Client: The target is a bacterial GIY-YIG domain-containing protein.

Target sequence: MFYTYILASKRNGTLYIGVTNNLERRIYEHKNNLIPGFTLKYNIYLLVYYEQIPEINTAIKREKQLKKWNRKWKLDLIERVNPNWNDLSLNWIPASAGMTERENDNGIGF

Starting minibinder sequence: MSKKKKKKLKKQKKQVKAIIEHFKDFVEEQKREVNKLLKKYKNDKKMRKEAILLFIILVLREYRTSVSMIKTVLAQ

Structure prediction before any mutation:
């Protein structure tokens, strides 16, 4: 399973768009791998939007599409499904194979 | 190799190629960004060193994700 996702530094802040097969680990990396001197400017770690996509070429295509959008379109997408800019990783049910299979919960994200 | 197995391998090769190209595009983008920072801080040696460190860390994190995704494709 692959994920195309959007991180933000804050409400209406700097955006980062990426693709991963392990969203929980990737978010942890963003939150805990701080770089001195650039921490405030380049630490973009609030998970404000994501899509679960089973095929990698489709996930990469979606990432490229979102990156080509102007800022207004990206903000509209985020606010349509997450109007309060909540950090979606805080109410996260871990998507690890063991946890996902046991929980069988489709209530994560959108 | 059976016809079904050969088709699966061809699909996997295409998927791996897409991941590699995605990683290469990321590195080129980060090279452009770090070069902007190096120019901006041409008179600040400490900030230039930190810009280079930022580039290395971002590339290494993206490399780890790319390898993980390739492993996922090959395990399918």
């Amino acid at each position: 399973m692959f994920y195309t996702y959007i991180l933000a530094s804050k409400r209406n802040g700097t955006l980062y768009i990426g693709v991963t097969n392990n969203l929980e680990r990737r978010i942890y990396e963003h939150k805990n791998n701080l770089i001195p001197g650039f921490t405030l400017k380049y630490n973009i770690y609030l998970l404000v939007y994501y899509e679960q996509i089973p095929e990698i070429n489709t996930a990469i295509k979606r990432e490229k599409q979102l990156k080509k959008w102007n800022r207004k379109w990206k903000l509209d997408l985020i606010e349509r499904v997450n109007p309060n800019w909540n950090d979606l990783s805080l109410n996260w049910i871990p998507a690890s194979a063991g946890m996902t299979e046991r929980e069988n919960d489709n209530g994560i994200g959108f | 190799m059976s016809k079904k197995k050969k088709k699966k391998l061809k699909k996997q090769k295409k998927q791996v190629k897409a991941i590699i190209e995605h990683f290469k595009d990321f590195v080129e983008e980060q090279k452009r960004e770090v070069n902007k920072l190096l120019k901006k801080y041409k008179n600040d040696k400490k900030m230039r060193k930190e810009a280079i460190l930022l580039f290395i860390i971002l590339v290494l994190r993206e490399y780890r994700t790319s390898v993980s995704m390739i492993k996922t494709v090959l395990a399918q």

Consultant: Every structure and binding effect here is a computed prediction, not a measurement.

Client: The first step makes A18->E and E50->D in the binder. A18, in helix 1, grazes target N57 and I60. E50, in helix 2, hydrogen-bonds to the target's G37 backbone and rests on F38. What do these substitutions do to affinity?

Consultant: They leave predicted affinity about the same, so the starting design remains the template, the best so far. E18 meets target N57, and D50 touches I35 and F38 without the backbone bond. Target E55 swaps a hydrogen bond with binder Q15 for a salt bridge with K11, so gains may offset losses.

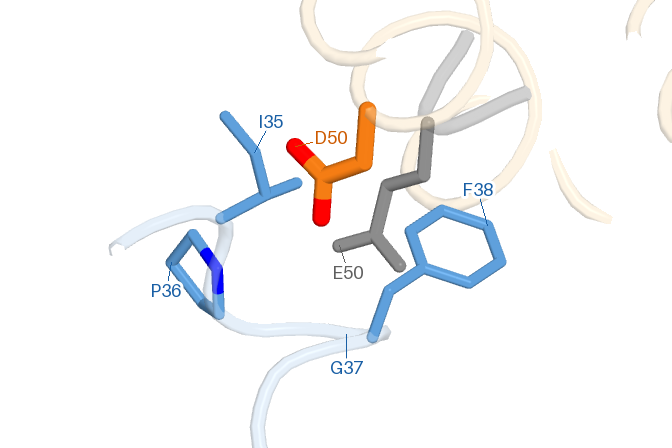
E50->D near target I35, G37 and F38, with the old side chain gray, the new one orange and target residues blue. The close-ups each come from a single predicted structure, whose polar contacts are dashed; the text counts only contacts that most of the models share.

Client: Next, E50->F comes with L54->H. Binder L54, a turn further along helix 2, touches target I35, F38 and Y42. Does the pair improve binding, or is it a liability?

Consultant: It improves predicted binding and joins the template. F50 lies against target I35 and F38, H54 keeps only F38, and binder L53 now reaches I35. An aromatic ring plausibly suits this hydrophobic loop better than a carboxylate, though neither substitution can take the credit alone.

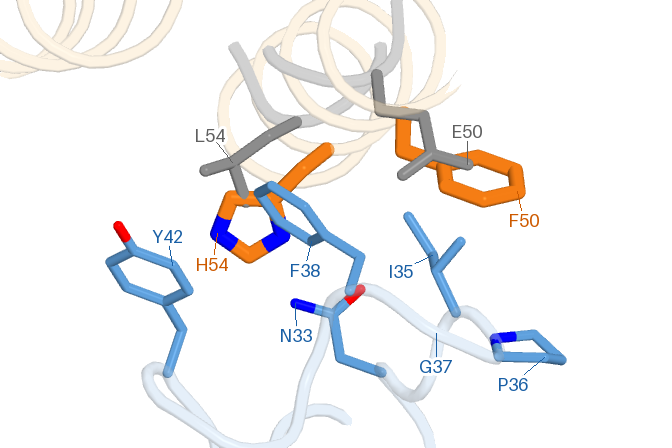
E50->F and L54->H near target I35, F38 and Y42.

Client: Binder R61, in helix 2, hydrogen-bonds to the backbones of target E29 and N32 and leans on E29 and N33. Is R61->Y likely to harm binding?

Consultant: No, it is predicted to be neutral, and the template stays. Y61 keeps only the contact with target E29, while binder I57 picks up N33. Arginine's hydrogen bonds appear dispensable.

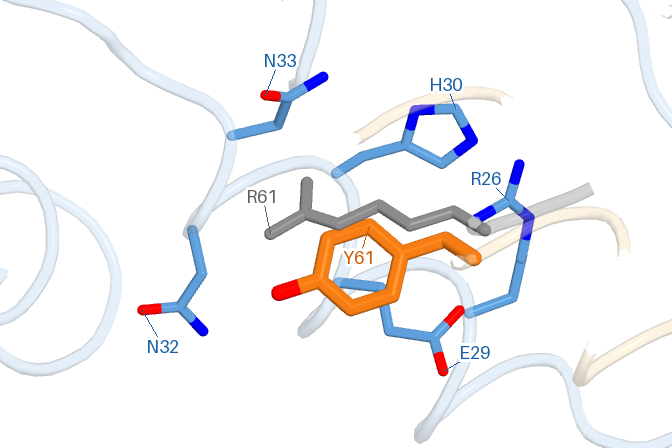
R61->Y near target E29, N32 and N33.

Client: In binder helix 2, L58 brushes target N33, while M69 nestles against F2, V19, T20 and N21. Do L58->Q and M69->N compromise recognition?

Consultant: Yes, modelled recognition suffers, so both are dropped. Q58 has no stable partner. N69 touches target F2 and bonds to the N21 backbone but leaves V19 and T20. Lost nonpolar packing is a likely cause, although the two effects aren't separated.

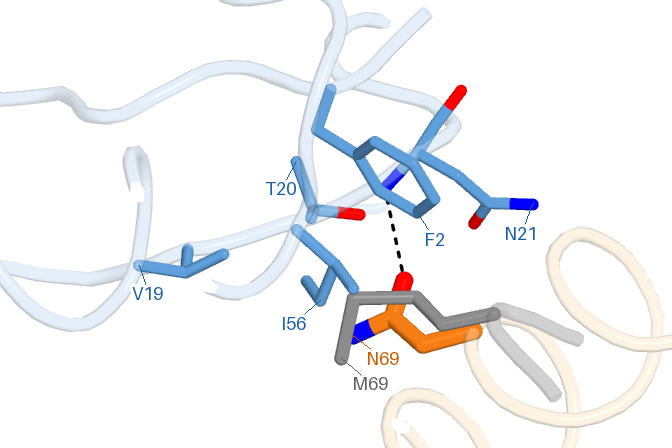
M69->N near target F2, V19, T20 and N21.

Client: Back at binder R61, with its bonds to the target's E29 and N32 backbones, does R61->M do anything to binding at all?

Consultant: Yes, it strengthens predicted binding and enters the template. M61 fits against target R26, E29, H30 and N33, and its backbone hydrogen-bonds to R26. Binder F50, I57 and S68 also gain contacts. A flexible, uncharged chain probably settles beside the target's positive R26 more easily than arginine does.

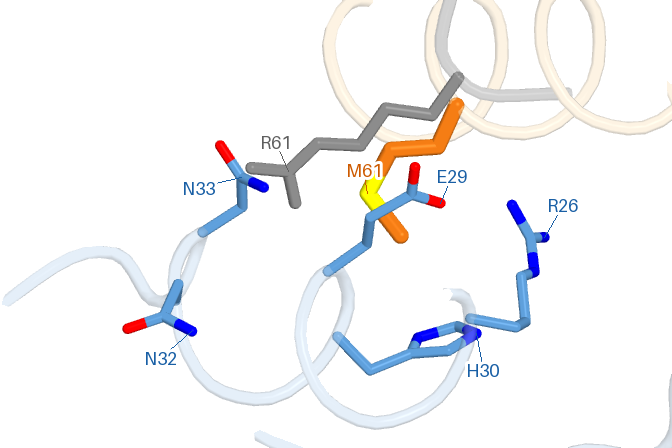
R61->M near target R26, E29, H30 and N33.

Client: Binder T72, late in helix 2, touches target F2 and hydrogen-bonds to N21. What does T72->Q do to affinity?

Consultant: Computed affinity hardly moves, and the template keeps T72. Glutamine makes the same contacts, so either polar side chain seems to serve.

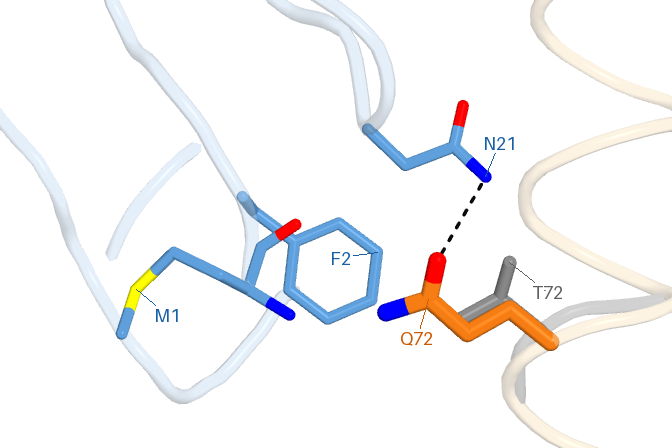
T72->Q near target F2 and N21.

Client: In this template, L58 skims target Y16 and H30. Is L58->M a help or a liability?

Consultant: Neither; it is predicted to be neutral, so L58 stays. M58 sits more firmly against target Y16, but apparently adds little over leucine.

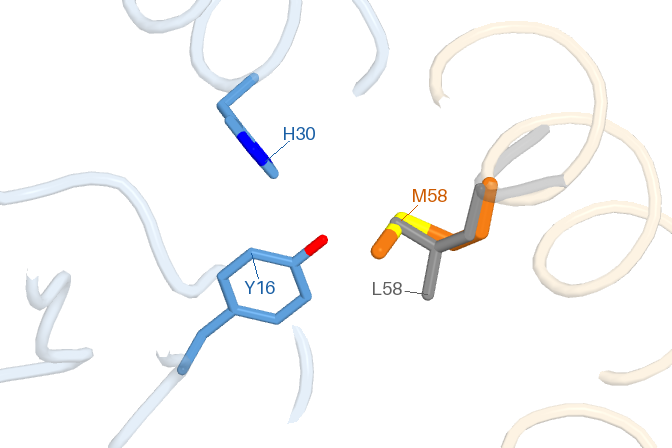
L58->M near target Y16 and H30.

Client: Binder L37, in helix 1, touches target Y42, and binder H54 touches F38. Are L37->Y and H54->M likely to be harmful?

Consultant: Yes, the pair is predicted to harm binding and is set aside. M54 reaches target L34, I35 and F38, but Y37 finds no lasting contact, and binder F50 loses G37. Those losses may outweigh the added packing, though either substitution could be responsible.

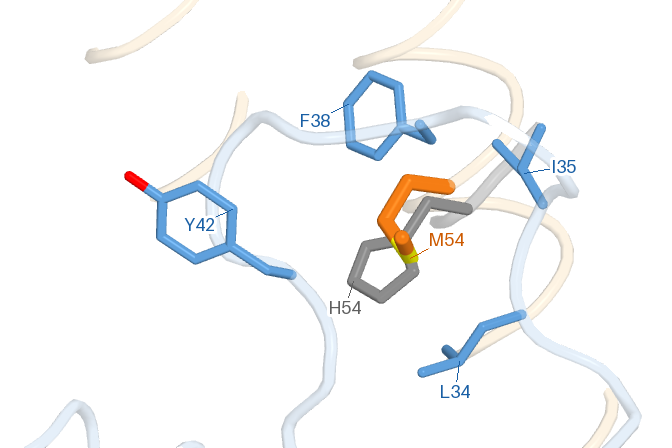
H54->M near target L34, I35 and F38.

Client: This step combines T65->D with T72->Q in binder helix 2. T65 touches target T20 and hydrogen-bonds to R26, while T72 meets F2 and N21. Is recognition compromised?

Consultant: No, modelled recognition is essentially unaffected, and the template stands. Q72 keeps threonine's contacts. D65 hydrogen-bonds to target T20 and forms salt bridges with R25 and R26, but also approaches the negative E29. That repulsion, plus the cost of stripping water from a charge, may cancel the gain.

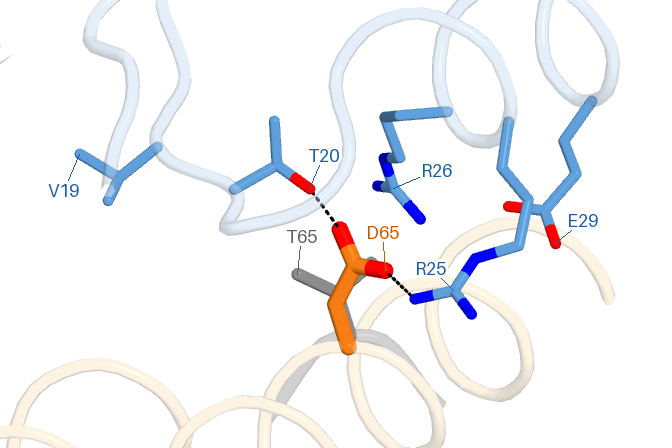
T65->D near target T20, R25, R26 and E29.

Client: Binder F26, in helix 1, rests against target Y16. Does F26->V do anything to binding?

Consultant: Not really, the prediction is neutral, and F26 stays. The smaller valine leaves target Y16 and only grazes K67, which suggests the aromatic contact contributes little.

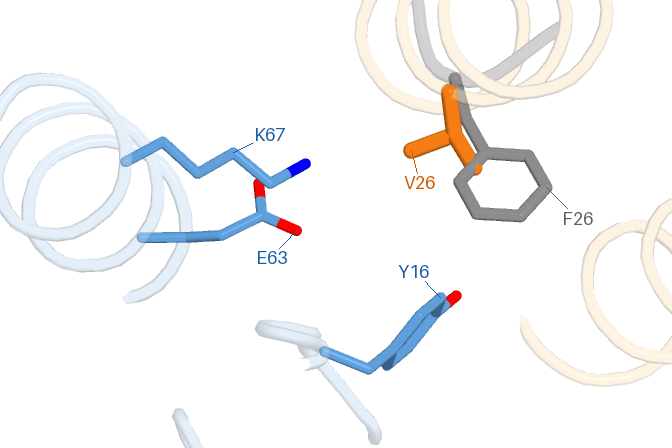
F26->V near target Y16 and K67.

Client: In binder helix 1, H22 touches target I60 and hydrogen-bonds to E63, while D25 forms a salt bridge with K64. What do H22->R and D25->E do to affinity?

Consultant: They leave expected affinity much as it is, so neither is kept. R22 retains both target partners and forms a salt bridge with E63, while E25 still pairs with K64. They seem to do the same jobs as the originals.

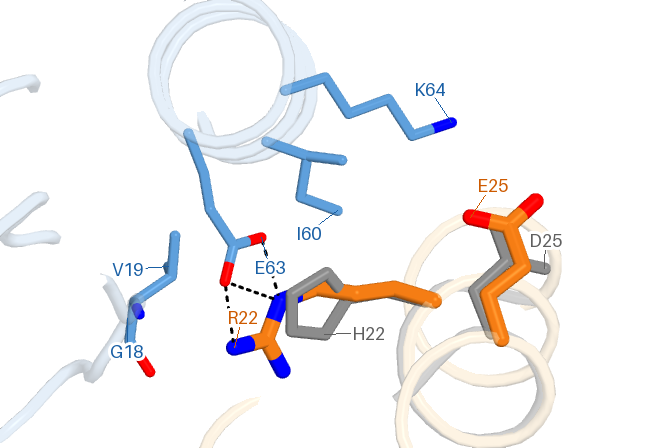
H22->R and D25->E near target I60, E63 and K64.

Client: Returning to binder M69, against target F2, V19, T20 and N21, does M69->Y improve binding, or is it a liability?

Consultant: It's a severe liability: predicted binding is far worse, and M69 stays. Y69 reaches target I56 and bonds to the N21 backbone but loses V19. Nearby, binder T65 loses target T20, and S68 loses its hydrogen bonds to N21 and R25. The rigid ring probably fits poorly and displaces its neighbours.

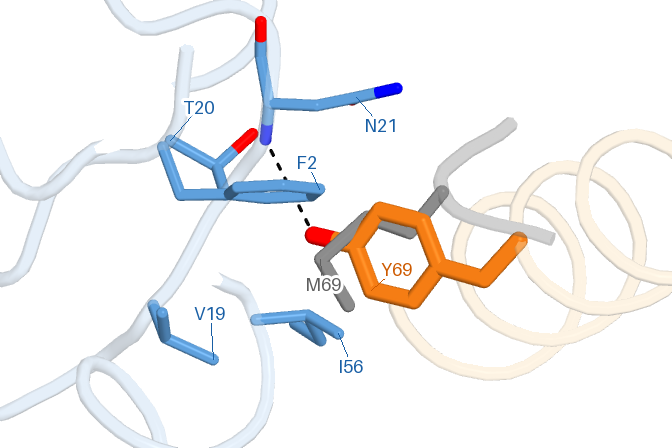
M69->Y near target F2, V19, T20, N21 and I56.

Client: Binder Y41, in helix 1, makes only glancing contact with target T39 and Y42. Is Y41->Q likely to hurt?

Consultant: No, it is expected to be neutral, and the template is unchanged. Q41 has no persistent target contact, but there was probably little to lose.

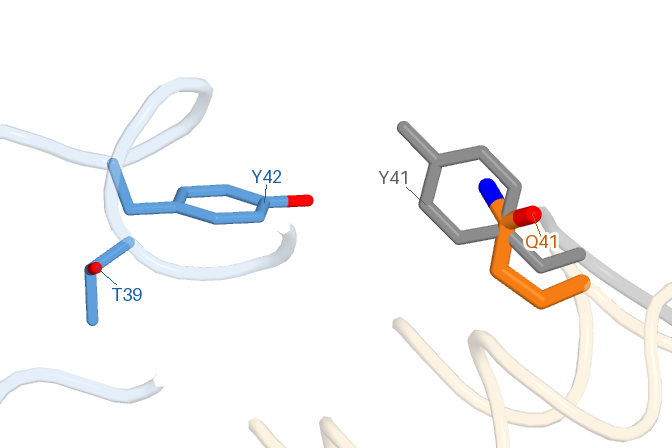
Y41->Q near target T39 and Y42.

Client: Binder H22 engages target I60 and E63, and the binder's own E29, also in helix 1, forms a salt bridge with K67. Do H22->M and E29->Q compromise recognition?

Consultant: Yes, predicted recognition weakens, so neither goes forward. M22 touches target V19 and I60 but gives up E63, and Q29 scarcely reaches K67. Leaving these charged target residues without their partners is a plausible cause, though each substitution's share is unknown.

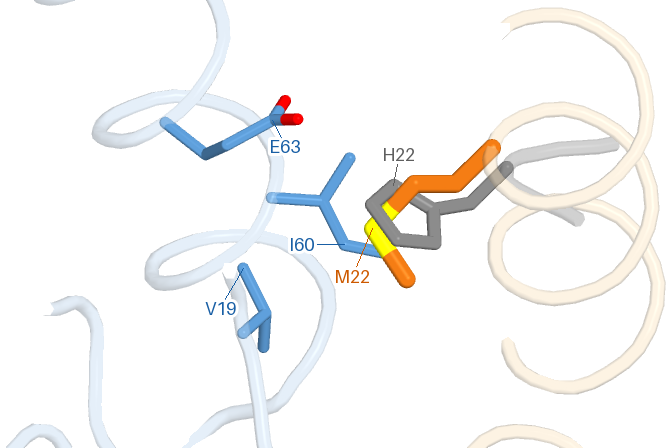
H22->M near target V19, I60 and E63.

Client: In binder helix 1, Q15 hydrogen-bonds to target E55 and touches I56, while A18 brushes N57 and I60. Do Q15->H and A18->L change binding at all?

Consultant: Not really; computed binding is similar, and the template holds. H15 keeps target I56 but loses E55, which pairs with binder K11 instead, and L18 meets target N57. This edge seems to accept alternative contacts.

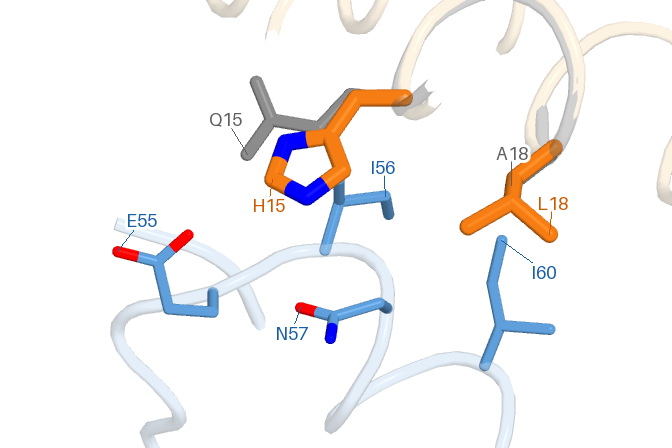
Q15->H and A18->L near target E55, I56 and N57.

Client: Binder M61 lies against target R26, E29, H30 and N33. What does M61->W do to affinity?

Consultant: It reduces predicted affinity, so M61 stays. W61 keeps target E29 and N33 but loses R26 and H30, while binder F50 loses G37 and I57 loses I35. Like tyrosine earlier, the bulky ring seems unable to follow the surface as methionine does.

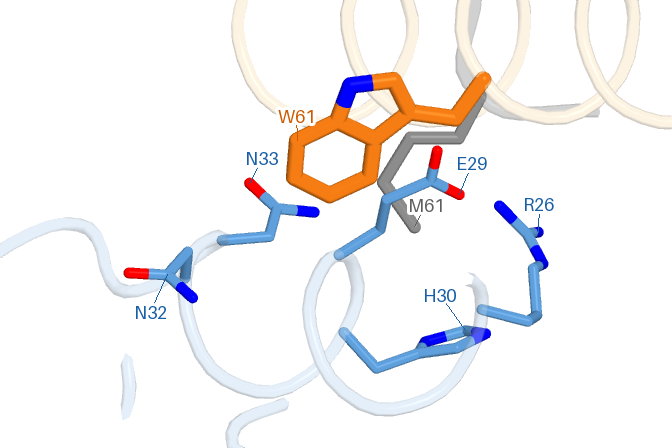
M61->W near target R26, E29, H30 and N33.

Client: Which design comes out best overall?

Consultant: The template carrying E50->F, L54->H and R61->M, which is predicted to bind better than the starting design.

Final sequence: MSKKKKKKLKKQKKQVKAIIEHFKDFVEEQKREVNKLLKKYKNDKKMRKFAILHFIILVLMEYRTSVSMIKTVLAQ

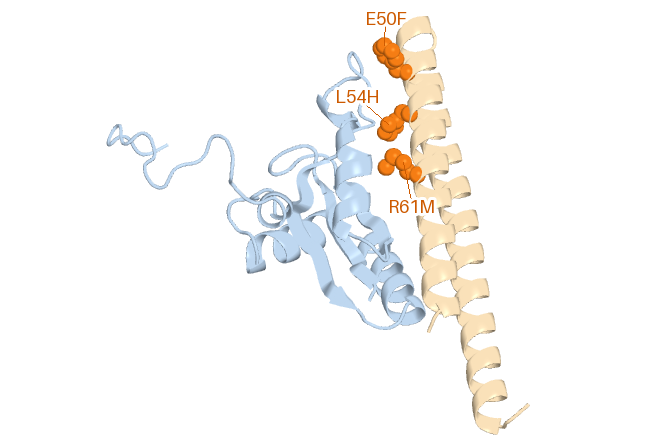
The final complex, with the target pale blue, the binder pale orange and side chains that differ from the start as orange spheres.

Client: So what does this target want from a binder?

Consultant: The predictions favor flexible, nonpolar side chains at two places on binder helix 2: M61 against target R26, E29, H30 and N33, and M69 against F2, V19, T20 and N21. Beside M69, the polar T65, S68 and T72 supply hydrogen bonds. At the target's I35 and F38 loop, the favored combination is an aromatic F50 with H54.

On binder helix 1, they favor keeping partners for the target's charges: histidine or arginine at 22 for E63, and probably acidic residues at 25 and 29 for K64 and K67. Binder positions 15, 18, 26, 41 and 72 tolerate the substitutions tried, without gain.

They argue against tryptophan at 61 and especially tyrosine at 69, and against the pairs L58->Q with M69->N, L37->Y with H54->M, and H22->M with E29->Q. Added salt bridges bring no clear predicted benefit, so a close fit appears to matter more than extra charge or bulk.